Scientist: Which two proteins are these, and how does the starting design sit?

Colleague: The target is GlpE, a bacterial thiosulfate sulfurtransferase; the binder is a nanobody. Residues are numbered sequentially along each chain, not by an antibody scheme.
Target sequence: MKTINKEELKAKLDSKHDFKLVMTLGAFHFMAKRIPGSTFLENPETAMSKLKKDAEIVVYCSDVLCVASQIAYNKLVSQGFTNVKRYSGGIVEWEEAGYPLEGEMVQ
Starting nanobody: EVQLVESGGGLVQTGGSLRLSCTASGSLASFDQLGWYRQVPGTQYELVAGIGEEYMSGYEDSVKGRFTISRDNAKNTLYLQMNSLKPEDTGMYYCAGQASPYAKFSWGQGTQVTVSS

Co-folded model of the target and the binder:
Amino acid sequence: MKTINKEELKAKLDSKHDFKLVMTLGAFHFMAKRIPGSTFLENPETAMSKLKKDAEIVVYCSDVLCVASQIAYNKLVSQGFTNVKRYSGGIVEWEEAGYPLEGEMVQ
Amino acid sequence: EVQLVESGGGLVQTGGSLRLSCTASGSLASFDQLGWYRQVPGTQYELVAGIGEEYMSGYEDSVKGRFTISRDNAKNTLYLQMNSLKPEDTGMYYCAGQASPYAKFSWGQGTQVTVSS
Repeated sequence: MKTINKEELKAKLDSKHDFKLVMTLGAFHFMAKRIPGSTFLENPETAMSKLKKDAEIVVYCSDVLCVASQIAYNKLVSQGFTNVKRYSGGIVEWEEAGYPLEGEMVQ
Repeated sequence: EVQLVESGGGLVQTGGSLRLSCTASGSLASFDQLGWYRQVPGTQYELVAGIGEEYMSGYEDSVKGRFTISRDNAKNTLYLQMNSLKPEDTGMYYCAGQASPYAKFSWGQGTQVTVSS
């Protein structure tokens, strides 16, 4: 599985690198707390049909142990996406690092 | 508190097969997410295979096509069928479950898998 660490992801966001950052939890958790610049794919089949297969995509969820981002990674690869990475550390690692967060539960 | 107990590990030759089992003391269906994790000494845990919402499964690239995760709610058991084993598959294998995002993980004690060349 191709992965990205928190420092690499932070650098991409700080430099406003053009990529798709996908939060793989449900809508409630997306609205509550997310990494800035995240998207939520409410209709993943439709959203995937609009992306180029070589688009850079990073998937993440709550923490290093979360299954949802692994499932999303596998799904994207199975659909022919060639530039997909998983940010394994997720929201928990991001928050512990003191990096910026967005959402209704962020203080 | 649901407790998880792994079994089925052991010593096997390269190319061999093992089936790991993870039995829950409570209802396995109470978990939103279930997975098999492995750790080589001195390394972090690796998510090998997981089952999430709607029983969709995911795999680490290095095991895809060789390993199969499955669950049997009637037997309250999560399985990992491991085929075509390689020396790099050697490690301690853990079953773990999470009732919802951010919930505390329930962990098993682990079962050792050793693949000899």
The target site combines loops, including L25, S62, D63 and L65, with helical residues such as H29, V67, Q70, I71, N74, I91 and V92. In CDR3, binder Y102 lies against L25, S62, I91 and V92, P101 against L25 and H29, and F105 against L65. In CDR1, Q33's side chain hydrogen-bonds to the backbone of V67 and A68. CDR2 runs along the helix, where Y59's backbone hydrogen-bonds to N74. Framework residues Y37, L47 and W107 add contacts at L65, V67 and Q70.

Scientist: How far can these contacts and comparisons be trusted?

Colleague: Everything here is computed: a structure prediction model supplies the poses and an interface score from it decides each outcome, with no laboratory assay behind either. Whether any of these designs really binds is unknown.

Scientist: With the starting design as the reference, take I51Y. I51 is in CDR2, lightly touching V67 and I71.

Colleague: The variant is inferior by the score, and by a large margin. The model no longer places the binder reliably, so there are no new contacts to read. Tyrosine's extra size may be hard to fit at this close spot. The reference is unchanged.

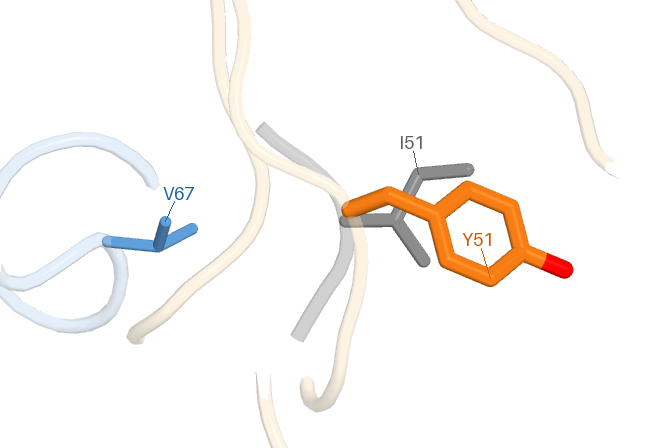
I51Y, with the new side chain (orange) laid onto the earlier design's pose over the old one (gray), near target V67 (blue). Throughout, dashed lines are the polar contacts of just the one model drawn; the description keeps to bonds found in a majority of the models.

Scientist: Next, G50A+S57W+Y59N+Y102W. The first three are in CDR2, and Y102 is the CDR3 aromatic beside L25, S62, I91 and V92.

Colleague: A large predicted loss. Again the binding pose is unreliable. W102 is still aromatic but bulkier, and W57 is far larger than serine; either might crowd the interface, but four simultaneous substitutions can't be separated. The reference stays.

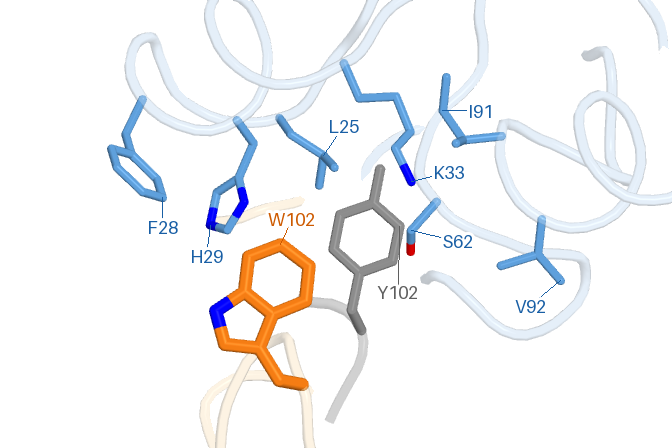
Y102W laid onto the earlier design's pose, with target L25, F28, H29, K33, S62, I91 and V92.

Scientist: What about Y102G alone, which takes the side chain away?

Colleague: The predicted effect is strongly negative, and this time one residue accounts for it. Glycine has no side chain to cover L25, I91 and V92, which probably explains why the model loses confidence in the pose. Y102 remains in the reference.

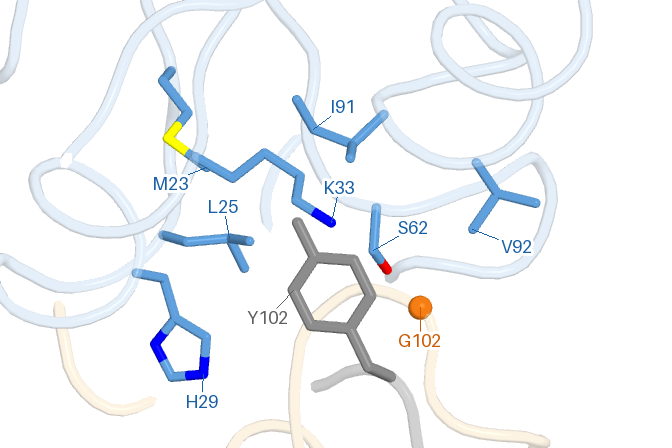
Y102G, with target M23, L25, H29, K33, S62, I91 and V92.

Scientist: Now F105R. F105 is in CDR3, resting on L65.

Colleague: This variant is far superior by the score. R105 keeps the contact with L65, hydrogen-bonds to its backbone and adds a salt bridge with D63. Placing a positive charge by that acid is the likely benefit, and it outweighs the loss of E60's hydrogen bond to the backbone of M1. F105R is carried forward in the new reference.

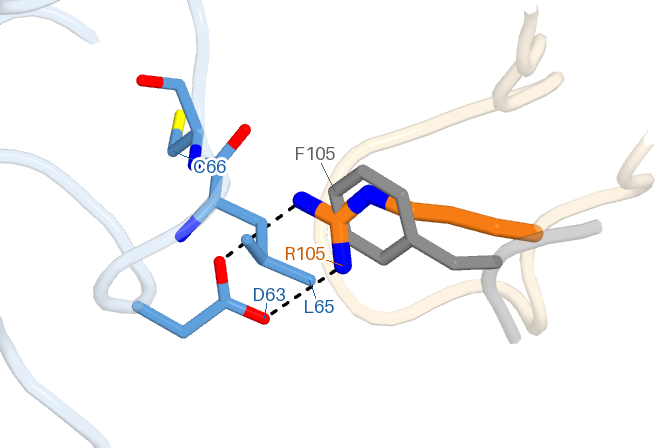
F105R, with target D63, L65 and C66.

Scientist: On that reference, G58L+Y59L+Y102D+R105K. G58 lightly touches Q70, I71 and N74.

Colleague: Far inferior by the score, with no dependable pose. D102 puts a charge where tyrosine met L25, I91 and V92, a plausible problem given what Y102G does. K105 keeps the positive charge, so its share is unclear, as are those of the CDR2 substitutions. None is kept.

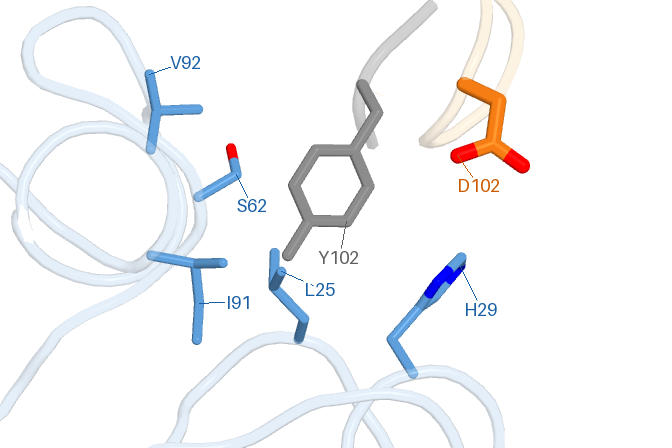
Y102D laid onto the earlier design's pose, with target L25, H29, S62, I91 and V92.

Scientist: Q33K+L34M+S57E+G58T? Q33 bonds to V67's backbone in this reference, while L34 and S57 make only light contacts.

Colleague: The score drops heavily, and the model can't settle on a pose. K33 and E57 both bring charge to a site near V67 and I71, which may be unwelcome, but the variant doesn't show which substitution matters. The reference holds.

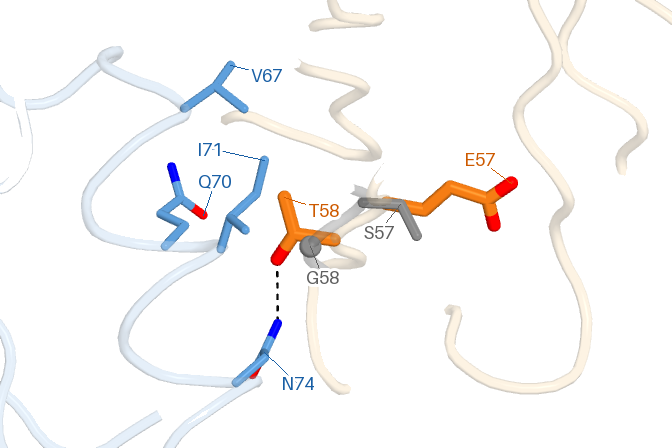
G58T and S57E, with target V67, Q70, I71 and N74.

Scientist: And G58V by itself?

Colleague: A plain predicted loss, though the pose survives. V58 gains fuller contact with Q70, I71 and N74. Meanwhile the backbone hydrogen bonds from L47 to Q70 and from Y59 to N74 disappear, along with D61's contact with M1. The added bulk probably disturbs its neighbours more than it helps. G58 stays.

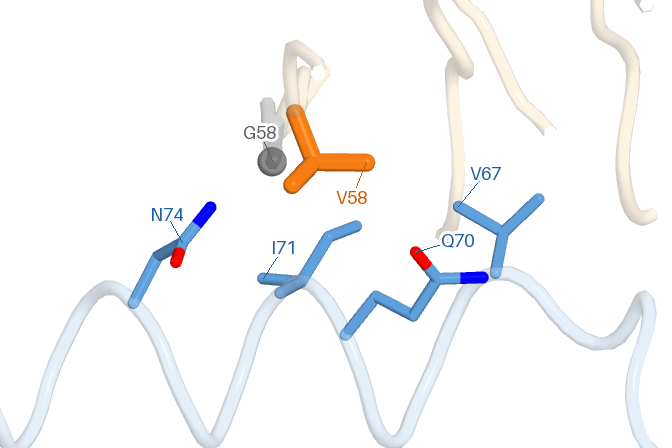
G58V, with target V67, Q70, I71 and N74.

Scientist: Does I51Y behave differently now that R105 is present?

Colleague: It is still inferior, but plainly rather than drastically. The pose holds, and Y51 makes the same light contacts with V67 and I71 as isoleucine did. The larger, more polar side chain thus earns no visible contact; the contacts don't explain the drop itself. I51 is retained.

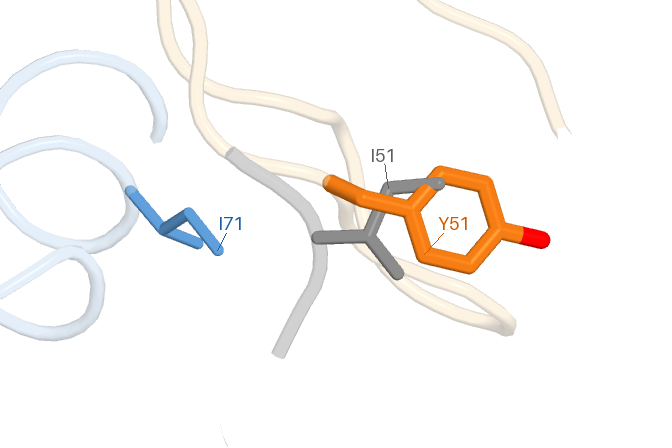
I51Y on the R105 reference, with target I71.

Scientist: Next, L34T+G58A+Y102T+R105K.

Colleague: The predicted effect is strongly negative, and the pose is lost. T102 is much smaller than tyrosine and not aromatic, so poorer cover of the L25 and I91 area is a reasonable suspicion. The other three substitutions could also contribute. The reference is unchanged.

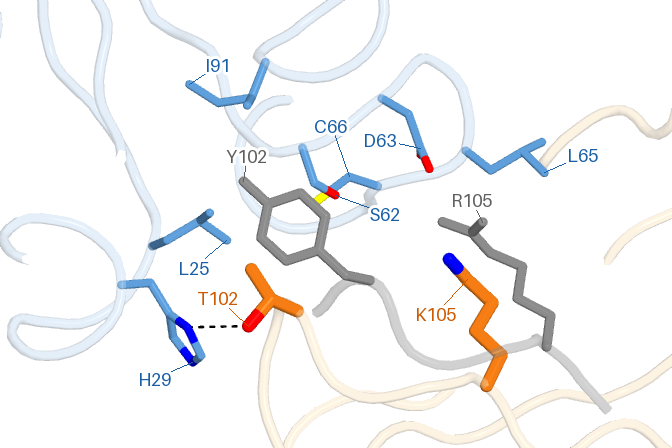
Y102T and R105K, with target L25, H29, S62, D63, L65, C66 and I91.

Scientist: S30I+Q33E+L34M+Y102S? S30 has no steady contact with the target.

Colleague: Inferior, by a plain margin. E33 bonds to the backbone of V67 and A68, M34 touches V67 as lightly as leucine did, and I30 still reaches nothing. G50 even gains a backbone hydrogen bond to Q70. S102, however, loses every contact tyrosine had, and its small size is the likeliest weakness, though the variant doesn't isolate it. Nothing carries over.

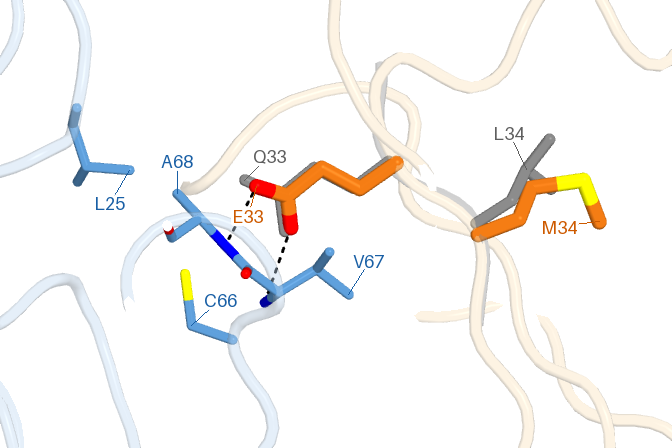
Q33E and L34M, with target L25, C66, V67 and A68.

Scientist: Then S57T+Y102S+K104R+R105Y. K104 makes no steady contact.

Colleague: A large loss by the score, without a trustworthy pose. Y105 cannot supply the positive charge that R105 sets against D63, and S102 is small again. Both may hurt, but their shares can't be divided. The reference stands.

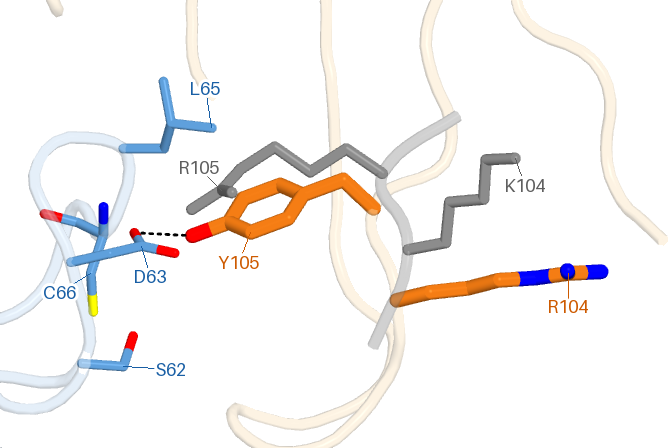
R105Y and K104R, with target S62, D63, L65 and C66.

Scientist: P101T is a single substitution beside L25 and H29. How does it fare?

Colleague: Far inferior by the score, yet the contacts hardly say why. T101 still rests against L25 and H29; the only listed change is that Y102 loses L25. Proline is more rigid than threonine, so loop flexibility may play a part, but that is a guess. P101 is kept.

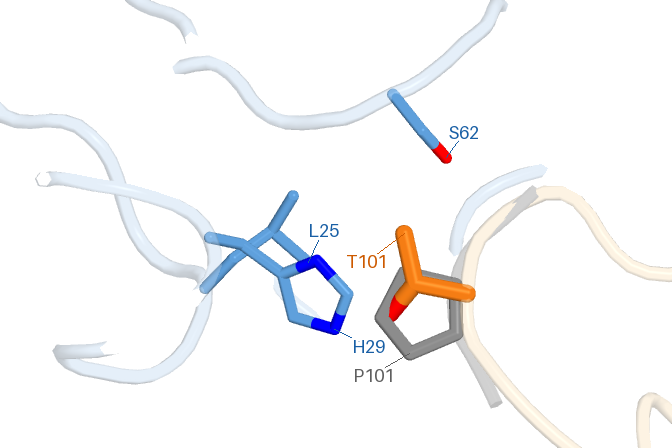
P101T, with target L25, H29 and S62.

Scientist: Could Y102M work, being unbranched and greasy?

Colleague: The predicted effect is negative, to a plain degree. M102 touches H29 and S62 but gives up L25, I91 and V92. P101 gains a backbone hydrogen bond to S62, which doesn't compensate. Methionine is hydrophobic but lacks the aromatic ring, probably a poorer match here. The reference keeps Y102.

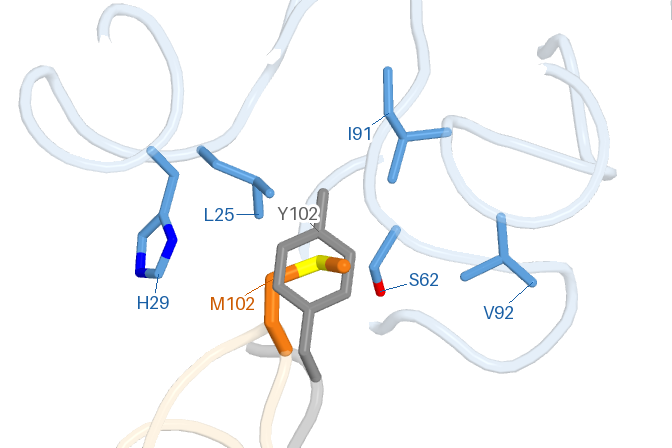
Y102M, with target L25, H29, S62, I91 and V92.

Scientist: Q33E+Y59E+Y102L+R105Y?

Colleague: The score falls far below the reference, and no pose is reliable. R105Y removes the charge facing D63, and L102 is hydrophobic but not aromatic. Those are plausible weak points, with Q33E and Y59E unresolved beside them. All four are dropped.

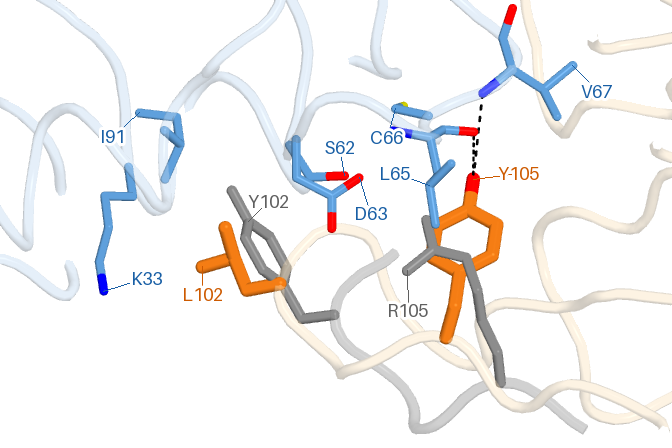
Y102L and R105Y, with target K33, S62, D63, L65, C66, V67 and I91.

Scientist: What does G50L do alone? G50 lightly touches V67, Q70 and I71.

Colleague: It brings a large predicted loss, and the model no longer finds a firm pose. Glycine leaves room close to the helix, and leucine's bulk probably doesn't fit there. G50 remains.

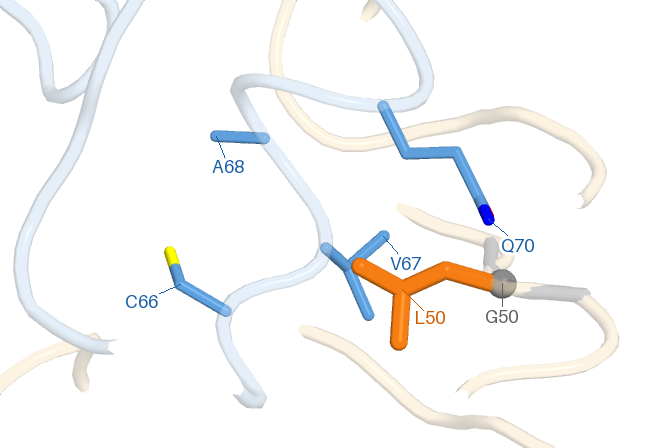
G50L laid onto the earlier design's pose, with target C66, V67, A68 and Q70.

Scientist: L34I+I51Y+Y59R+P101E?

Colleague: Much inferior by the score, again with an unreliable pose. I51Y alone is already negative on this reference, and E101 swaps a nonpolar residue for a charged one beside L25. The combination doesn't reveal which substitution does most harm. The reference is unchanged.

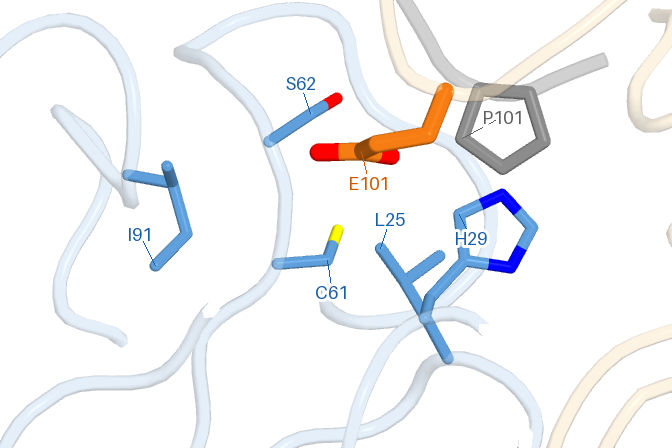
P101E, with target L25, H29, C61, S62 and I91.

Scientist: And D32L+G52V+M56D+A103F? D32 and A103 have no steady contact, while G52 and M56 touch the helix lightly.

Colleague: This variant is superior, a plain predicted gain. L32 reaches H29, V52 rests on V67 and A68, and D56 forms a salt bridge with K75, an apt pairing of opposite charges. F103 still touches nothing steadily. Elsewhere, Q33 bonds to A68's backbone too, S57's backbone bonds to K75, and K64 bonds to S78. L47's backbone bond to Q70 and D61's contacts with M1 are lost. The four substitutions arrive together, so none gets sole credit. All join F105R in the reference.

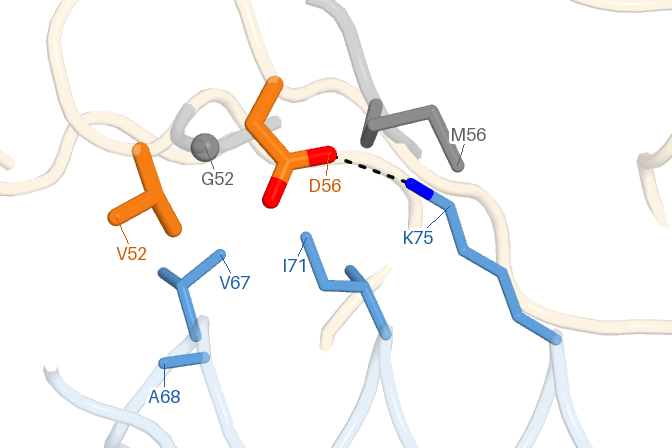
G52V and M56D, with target V67, A68, I71 and K75.

Scientist: So which design stands best overall?

Colleague: This last variant, carrying F105R+D32L+G52V+M56D+A103F. It is far superior to the starting design by the score, with a confidently predicted interface.
Best design: EVQLVESGGGLVQTGGSLRLSCTASGSLASFLQLGWYRQVPGTQYELVAGIVEEYDSGYEDSVKGRFTISRDNAKNTLYLQMNSLKPEDTGMYYCAGQASPYFKRSWGQGTQVTVSS

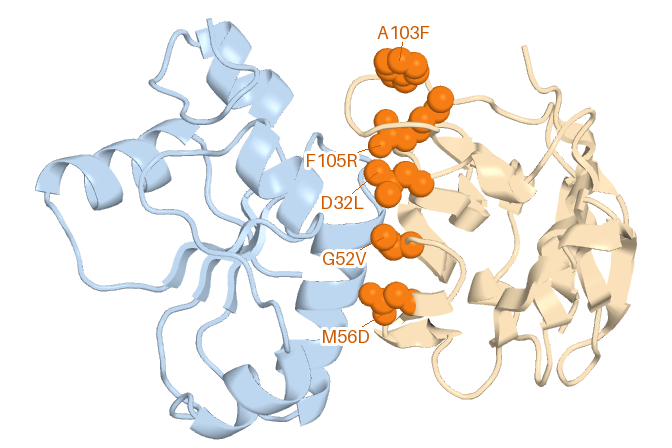
The whole complex, with the target pale blue, the binder pale orange and the side chains that differ from the start as orange spheres.

Scientist: What, then, does this target want from a binder?

Colleague: The predictions favor an aromatic tyrosine at 102, against S62, I91 and V92. Glycine and methionine each lose there alone, and every combination replacing Y102 loses too. Beside it, keep P101: threonine alone is strongly negative, for reasons the contacts don't settle.

At 105, arginine is favored, with its positive charge facing D63 and its side chain against L65. Phenylalanine is clearly poorer; lysine and tyrosine appear only in losing combinations, so their own effects remain open.

Along the helix, keep G50 and G58 small, since leucine at 50 and valine at 58 each lose alone, and avoid tyrosine at 51. Small does not mean glycine everywhere: V52 sits in the best design, against V67 and A68. An acid at 56 suits K75, and a nonpolar residue at 32 can meet H29, though both come from one combined gain. Q33 is worth keeping for its bonds to the backbone of V67 and A68; glutamate can make them too, but only in variants that lose overall.

Finally, more contact is not automatically better. G58V gains contacts and still falls behind, while the best design gives up the ones at M1. The predictions favor matched charges at D63 and K75, an aromatic by I91 and V92, and no added bulk at 50 or 58.